The target was a Mutator family transposase from Nocardia, possibly a single domain of it, and the binder was a 121-residue nanobody, numbered sequentially along its chain.

Target sequence: MQNNVAAQINAIIERLAANHPEASSATVAATVEQFRERFSNSAMRDFAPRLVERCAERELSGTPPRHLRRP

Starting nanobody: QVQLVESGGGLVQAGGSLRLSCAASGYSVDDYIVGWFRQAPGKEREGVAAMIVADGDALYADSVKGRFTISRDKGKNTVYLQMDSLKPEDTATYYCAAVGARPSLSSFVQWGQGTQVTVSS

Predicted starting complex, target first:
Amino acid sequence: MQNNVAAQINAIIERLAANHPEASSATVAATVEQFRERFSNSAMRDFAPRLVERCAERELSGTPPRHLRRP
Amino acid sequence: QVQLVESGGGLVQAGGSLRLSCAASGYSVDDYIVGWFRQAPGKEREGVAAMIVADGDALYADSVKGRFTISRDKGKNTVYLQMDSLKPEDTATYYCAAVGARPSLSSFVQWGQGTQVTVSS
């Protein structure tokens, strides 16, 4: 149970961190973990890796990439 | 509290179509991820489709891609499952379920009562 899901979650964190250089690694991991917890003990677990990634990305994408905004 | 009511099930011949509805009350469906699930006799329940309702981002099980479409009508606070090219193996009780889409919302999954879909040859 947790082995395949854990590997999928780690891959999600790596992809999101690579695509969101404006966010810290800690922020990306925390965001992913919030949605992982939300879906892992529910019926939504059937979609959990895909939902976790999409929901976490939408949460992270609420802030424009910092390399484009250079304050 | 959120309540979900499914409707639209029935008996249909193979190749036919049905549209299931999942009407929500209590909260805006826009705050939720809504999923459709099905369970055939003697089988485990499986996920069919899910949507992040606020922006319409949809996910599908491989077994239904290209045949089923999840959609929403925010004005009616309802999520739909359009089922086309139905096969006998799609026969099941279909359920909708919802969970809050943001970390600040409840993680409790709300379920409907289910609606029967029977596809005859």

All structures and binding effects described here came from computation rather than experiment.

The starting design lay against a largely helical surface. Binder Ile33 and Val99 covered a hydrophobic patch around target Phe39 and Met44, while Phe37 and Trp111 of the framework met target Ala43. In CDR2, Leu59 rested on target Phe47, Arg50, Leu51 and Arg54, and Asp55 and Asp57 formed salt bridges with target Arg58 and Arg54, respectively. The CDR3 backbone hydrogen-bonded repeatedly to target Arg38.

## Mutant 1

L59K+G100Q+S107Y was predicted to destabilize the complex, and the starting design was kept. No reliable binding mode emerged, so the new contacts are unknown. Lysine in CDR2 may have put positive charge between target Arg50 and Arg54, but the two bulkier CDR3 residues, at positions that had contacted target Arg38, could also have been responsible.

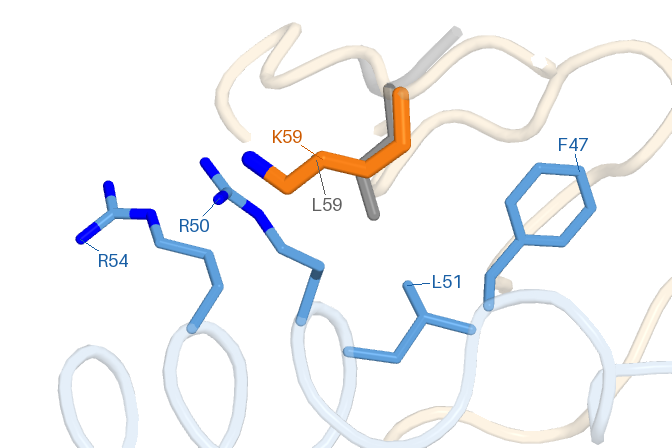
L59K with target Phe47, Arg50, Leu51 and Arg54; close-ups show the old side chain in gray, the new one in orange and target residues in blue. In every panel, a dashed line is a polar contact in that particular model; the text follows the consensus of the predictions, so the two can differ.

## Mutant 2

The predicted effect of I33Y+D55T was negative, and neither swap was retained. In CDR1, Tyr33 kept target Phe39 and Cys55 but lost Met44 and Leu51, suggesting that a ring fitted this patch less well than a branched aliphatic chain. Binder Thr55 still touched target Arg58 but could not form the salt bridge.

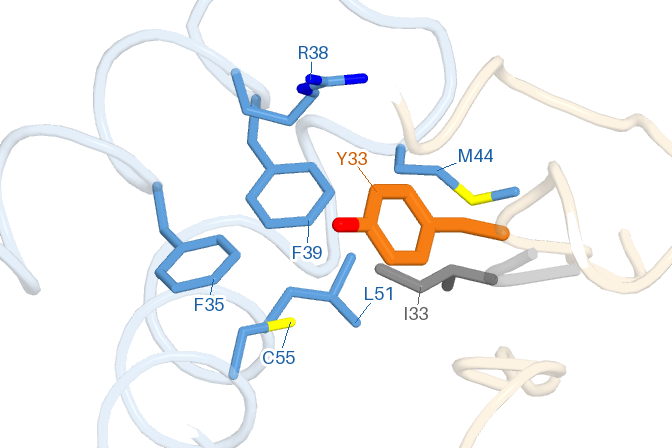
I33Y with target Phe35, Arg38, Phe39, Met44, Leu51 and Cys55.

## Mutant 3

D57S+P103L was expected to enhance affinity and became the best design so far. In CDR3, Leu103 kept proline's contacts with target Gln34, Phe35 and Glu59, while its backbone hydrogen bond moved from Arg38 to Glu59, plausibly because leucine has the amide hydrogen that proline lacks. Binder Ser57 gave up the salt bridge to target Arg54, which binder Asp55 took over at the expense of target Arg58.

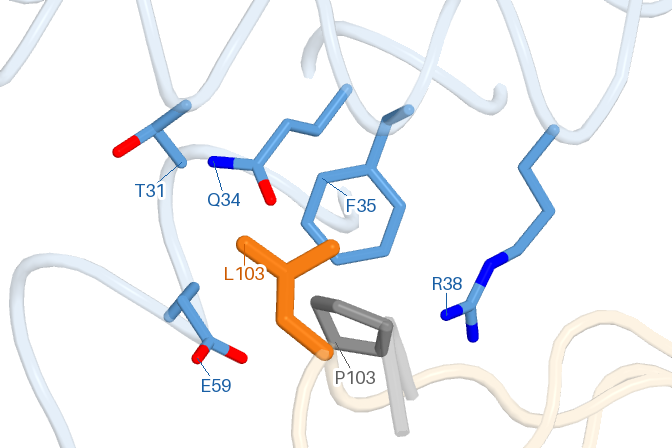
P103L with target Thr31, Gln34, Phe35, Arg38 and Glu59.

## Mutant 4

I33V+D55N+S107P left predicted affinity about the same and was not adopted. The shorter binder Val33 held target Phe39, Met44 and Leu51 but no longer reached Cys55. Binder Asn55 lost the salt bridge to target Arg54, perhaps offset by a new hydrogen bond from binder Ser57. Binder Pro107 lay against target Arg38, as serine had.

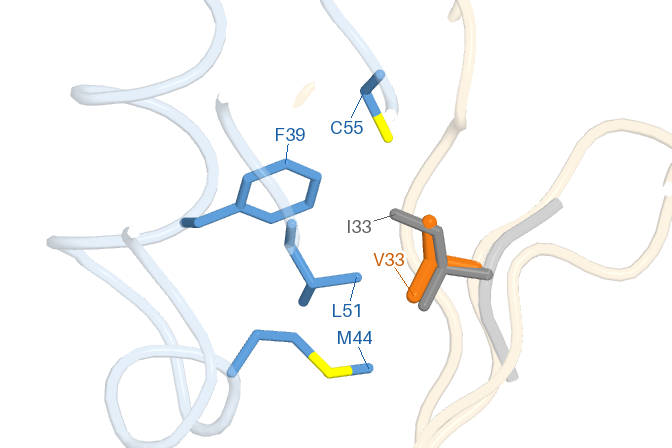
I33V with target Phe39, Met44, Leu51 and Cys55.

## Mutant 5

A54D+L103W+S107D was expected to reduce affinity and was dropped. Binder Asp54 and Asp107 gained salt bridges with target Arg58 and Arg38, respectively, and binder Trp103 covered the same residues as leucine while hydrogen-bonding to target Arg38 and Glu59. These contacts did not explain the loss, although the bulk of tryptophan or the cost of desolvating carboxylates may have contributed.

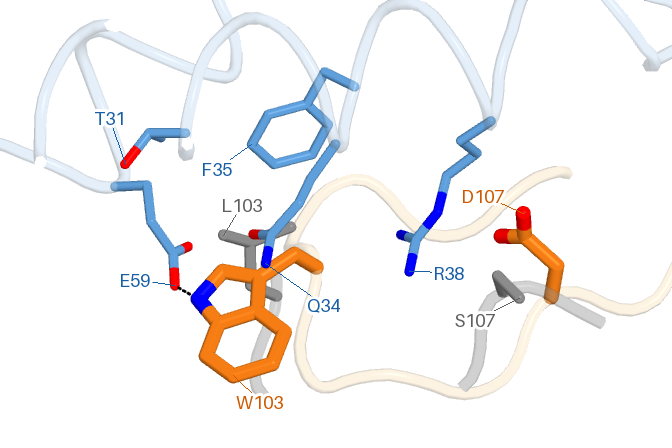
L103W and S107D with target Thr31, Gln34, Phe35, Arg38 and Glu59.

## Mutant 6

D55N+V109L was predicted to stabilize the complex, and both swaps were carried forward. In CDR3, Leu109 reached target Met44, whereas valine had made no lasting contact. Binder Asn55 again gave up its salt bridge, and binder Ser57 and the Ala58 backbone hydrogen-bonded to target Arg54. Since D55N had also appeared in the neutral mutant 4, the added hydrophobic contact was a plausible, though unisolated, source of the gain.

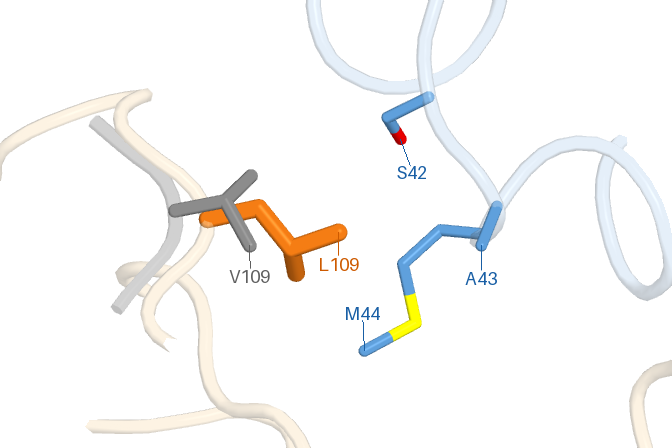
V109L with target Ser42, Ala43 and Met44.

## Mutant 7

For A58E+R102Q, the predicted effect was strongly negative, and the pair was discarded. In CDR3, Gln102 kept the backbone hydrogen bond to target Arg38 but lost a salt bridge with Glu59, along with an unfavorable proximity to Arg58. In CDR2, Glu58 retained alanine's backbone bond to target Arg54 and gained no salt bridge. These modest changes did not readily account for so large a loss.

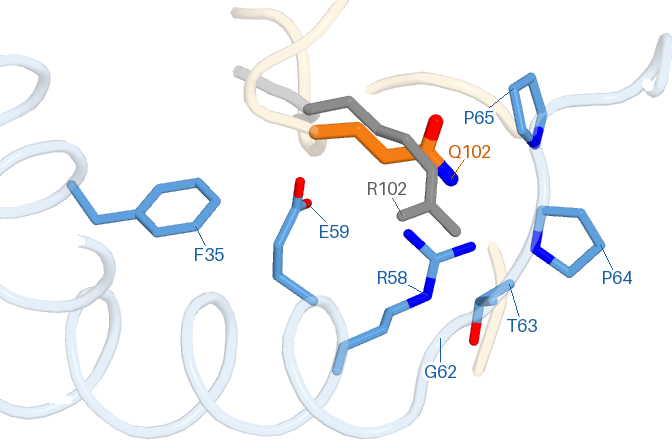
R102Q with target Phe35, Arg58, Glu59, Gly62, Thr63, Pro64 and Pro65.

## Mutant 8

A50T+A101Q+S106Y was predicted to destabilize the complex greatly and was set aside. Binder Thr50 stayed on target Phe47, binder Gln101 gained a hydrogen bond to target Arg58, and binder Tyr106 found no stable partner. Elsewhere, binder Ile33 lost target Met44, and the framework lost contacts with target Asp46 and Phe47. Enlarging three small residues may have shifted the nanobody's seating.

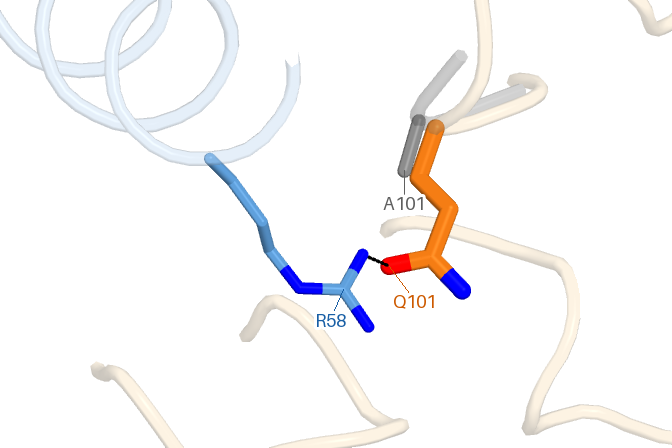
A101Q with target Arg58.

## Mutant 9

I33Y+L109F was expected to reduce affinity sharply, so mutant 6 remained the best design so far. Binder Tyr33 kept target Phe39 and Leu51 but lost Met44 and Cys55. Binder Phe109 touched target Asn41 as well as Met44, while binder Val99 moved from target Met44 to Phe39. Together with mutant 2, this suggested that tyrosine was too bulky at position 33, although it was never tested alone.

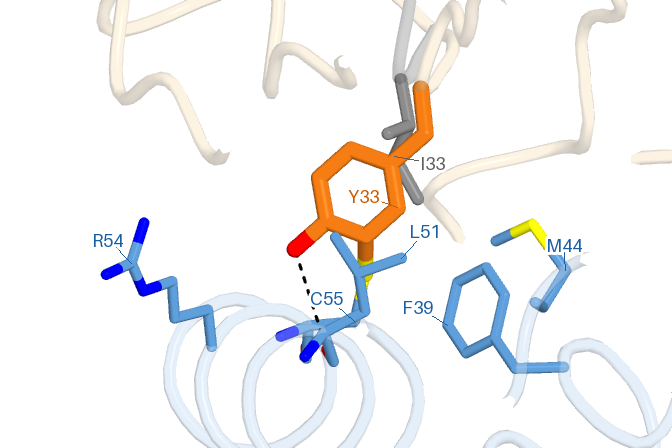
I33Y with target Phe39, Met44, Leu51, Arg54 and Cys55.

## Mutant 10

The predicted effect of D31R+I33V+F108D was positive, and this mutant became the best design so far. Binder Val33 contacted only target Phe39 and Leu51, and binder positions 31 and 108 made no persistent contact before or after. Binder Gly47 traded its hydrogen bond with target Asp46 for a backbone-to-backbone bond with Ala43, and binder Ile52 reached target Arg58. A slight reseating may have helped, but the contacts offered no clear explanation.

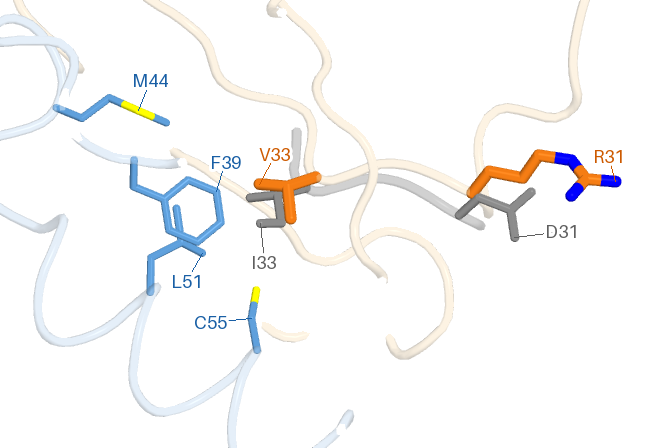
I33V and D31R with target Phe39, Met44, Leu51 and Cys55.

## Mutant 11

I52T+L103Y was predicted to destabilize the complex severely and was not kept. In CDR2, Ile52 had lain against target Arg54, Cys55 and Arg58, whereas the smaller, polar threonine only grazed Leu51 and Arg54. Binder Tyr103 kept target Gln34 and Phe35 but lost Thr31 and Glu59, its backbone bonding to Arg38 instead. Poorer packing at both sites was a likely cause.

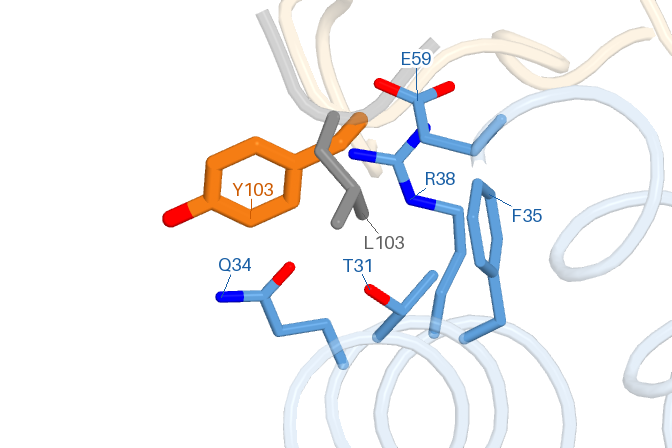
L103Y with target Thr31, Gln34, Phe35, Arg38 and Glu59.

## Mutant 12

R102K+L105N was essentially neutral for predicted affinity and was not carried forward. Both CDR3 positions kept their backbone hydrogen bonds to target Arg38, an interaction that needs no particular side chain. Binder Lys102 lost arginine's packing and hydrogen bond with target Arg58 and its salt bridge with Glu59. That bridge therefore appeared dispensable, making it a doubtful explanation for mutant 7.

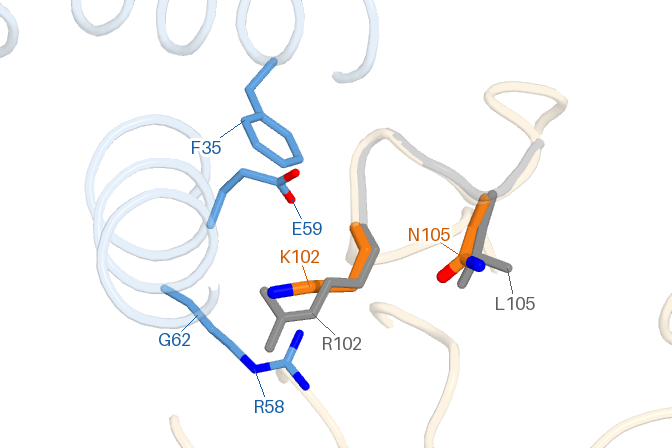
R102K and L105N with target Phe35, Arg58, Glu59 and Gly62.

## Mutant 13

With I52T+S57R+L109V, affinity was expected to fall, and the swaps were dropped. Binder Thr52 again made only glancing contact, and the backbone bond from binder Ala58 to target Arg54 was again lost. Binder Arg57 packed and backbone-bonded with target Arg54 but brought like charges together, while binder Val109 touched target Ser42. The recurring pattern suggested that position 52 needed isoleucine's larger hydrophobic surface.

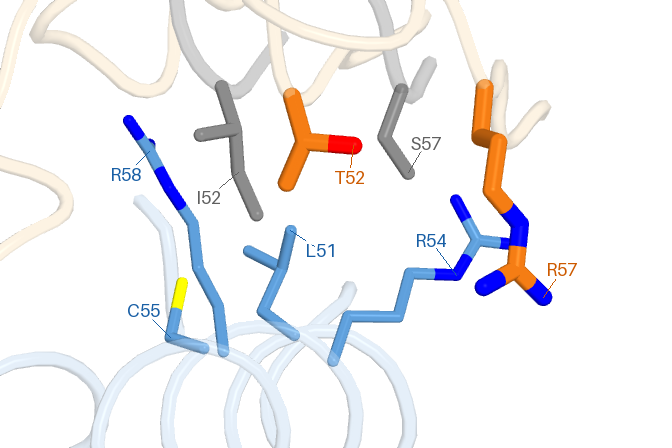
I52T and S57R with target Leu51, Arg54, Cys55 and Arg58.

## Mutant 14

L103P+S107G had little predicted effect on the complex and was not adopted. Binder Pro103 kept target Gln34, Phe35 and Glu59, lost Thr31, and returned its backbone bond to Arg38. Binder Gly107 only brushed target Arg38, while binder Val33 and Phe37 regained target Met44 and Phe47, respectively. Proline thus seemed workable here, cautioning against crediting leucine alone for mutant 3.

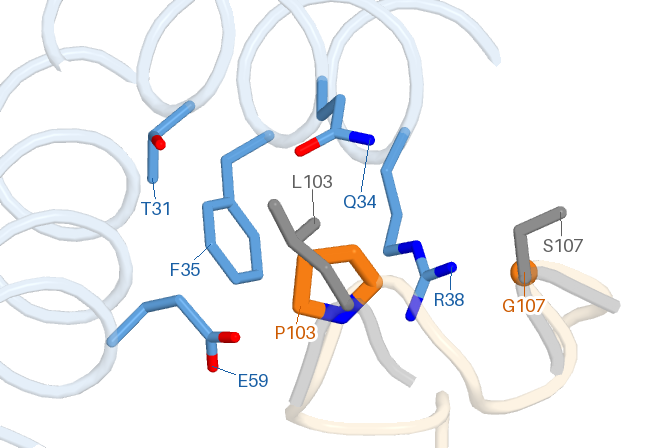
L103P and S107G with target Thr31, Gln34, Phe35, Arg38 and Glu59.

## Mutant 15

Affinity was expected to stay about level with S57D+R102W, and the best design so far was kept. Binder Asp57 replaced serine's hydrogen bond to target Arg54 with a salt bridge. Binder Trp102 lost the salt bridge with target Glu59 but shed the repulsion from Arg58, spread over Arg58, Glu59 and Pro64, and kept the backbone bond to Arg38. Gains and losses may have balanced.

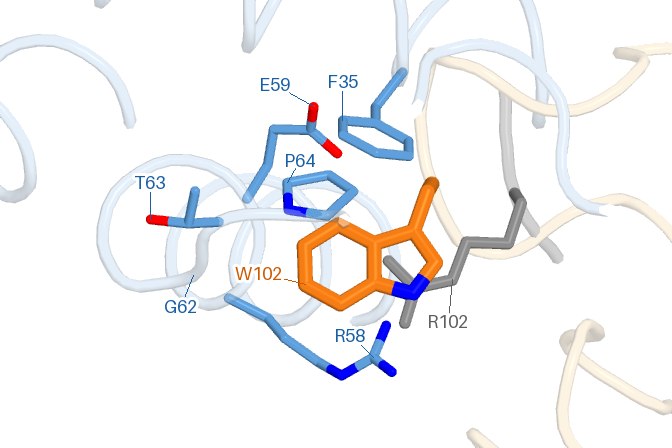
R102W with target Phe35, Arg58, Glu59, Gly62, Thr63 and Pro64.

## Mutant 16

A54W+S57I was predicted to leave the complex about as stable as before and was not retained. Binder Trp54 lay against target Arg58, which alanine had scarcely reached, and binder Ile57 packed against target Arg54 in place of serine's hydrogen bond. Arginine offers an aliphatic stem and a flat head for such packing, but no net benefit appeared.

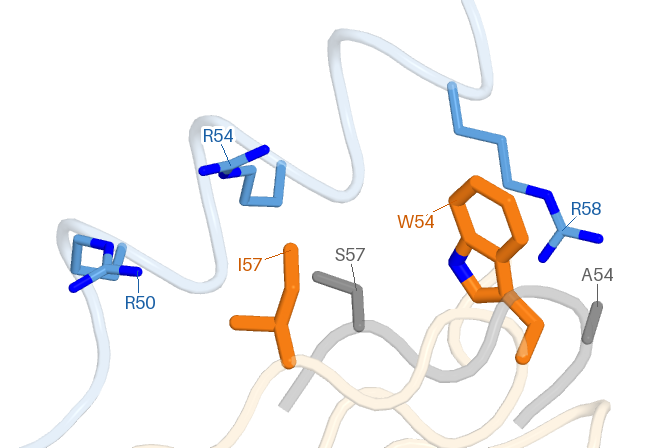
S57I and A54W with target Arg50, Arg54 and Arg58.

## Final design and target preferences

Mutant 10 was the best overall, carrying D31R+I33V+D55N+D57S+P103L+F108D+V109L relative to the start. It was expected to enhance affinity greatly over the starting design, and its interface was modelled with confidence.

Final nanobody: QVQLVESGGGLVQAGGSLRLSCAASGYSVDRYVVGWFRQAPGKEREGVAAMIVANGSALYADSVKGRFTISRDKGKNTVYLQMDSLKPEDTATYYCAAVGARLSLSSDLQWGQGTQVTVSS

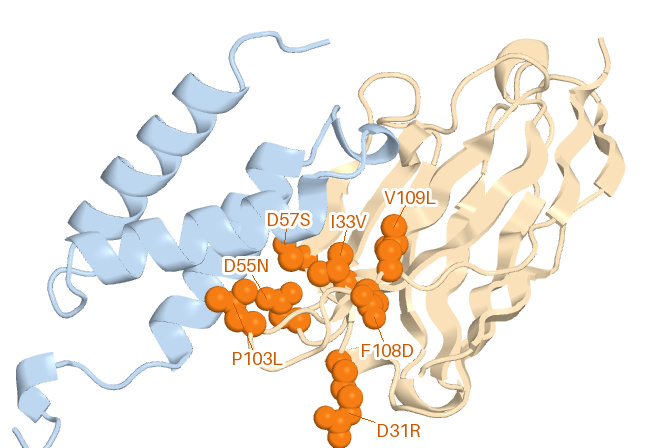
The whole final complex, with the target in pale blue, the binder in pale orange and side chains that differ from the start as orange spheres.

Although swaps were always made in groups, the predictions favored aliphatic side chains at the core of the interface. These were valine or isoleucine at binder position 33 against target Phe39 and Leu51, Ile52 against target Arg54, Cys55 and Arg58, and leucine or proline at binder position 103 against target Gln34, Phe35 and Glu59. Binder Leu59 remained beside target Phe47 and Leu51, and the CDR3 backbone at positions 100, 102 and 105 held target Arg38. Binder positions 57 and 102 accepted varied chemistry.

The predictions disfavored mutants with aromatic residues at binder position 33 or 103, threonine at 52, or positive charge at 57 or 59. Despite the target's many arginines, added salt bridges brought no predicted gain, and the favored binder relied mainly on close hydrophobic fit and backbone hydrogen bonds.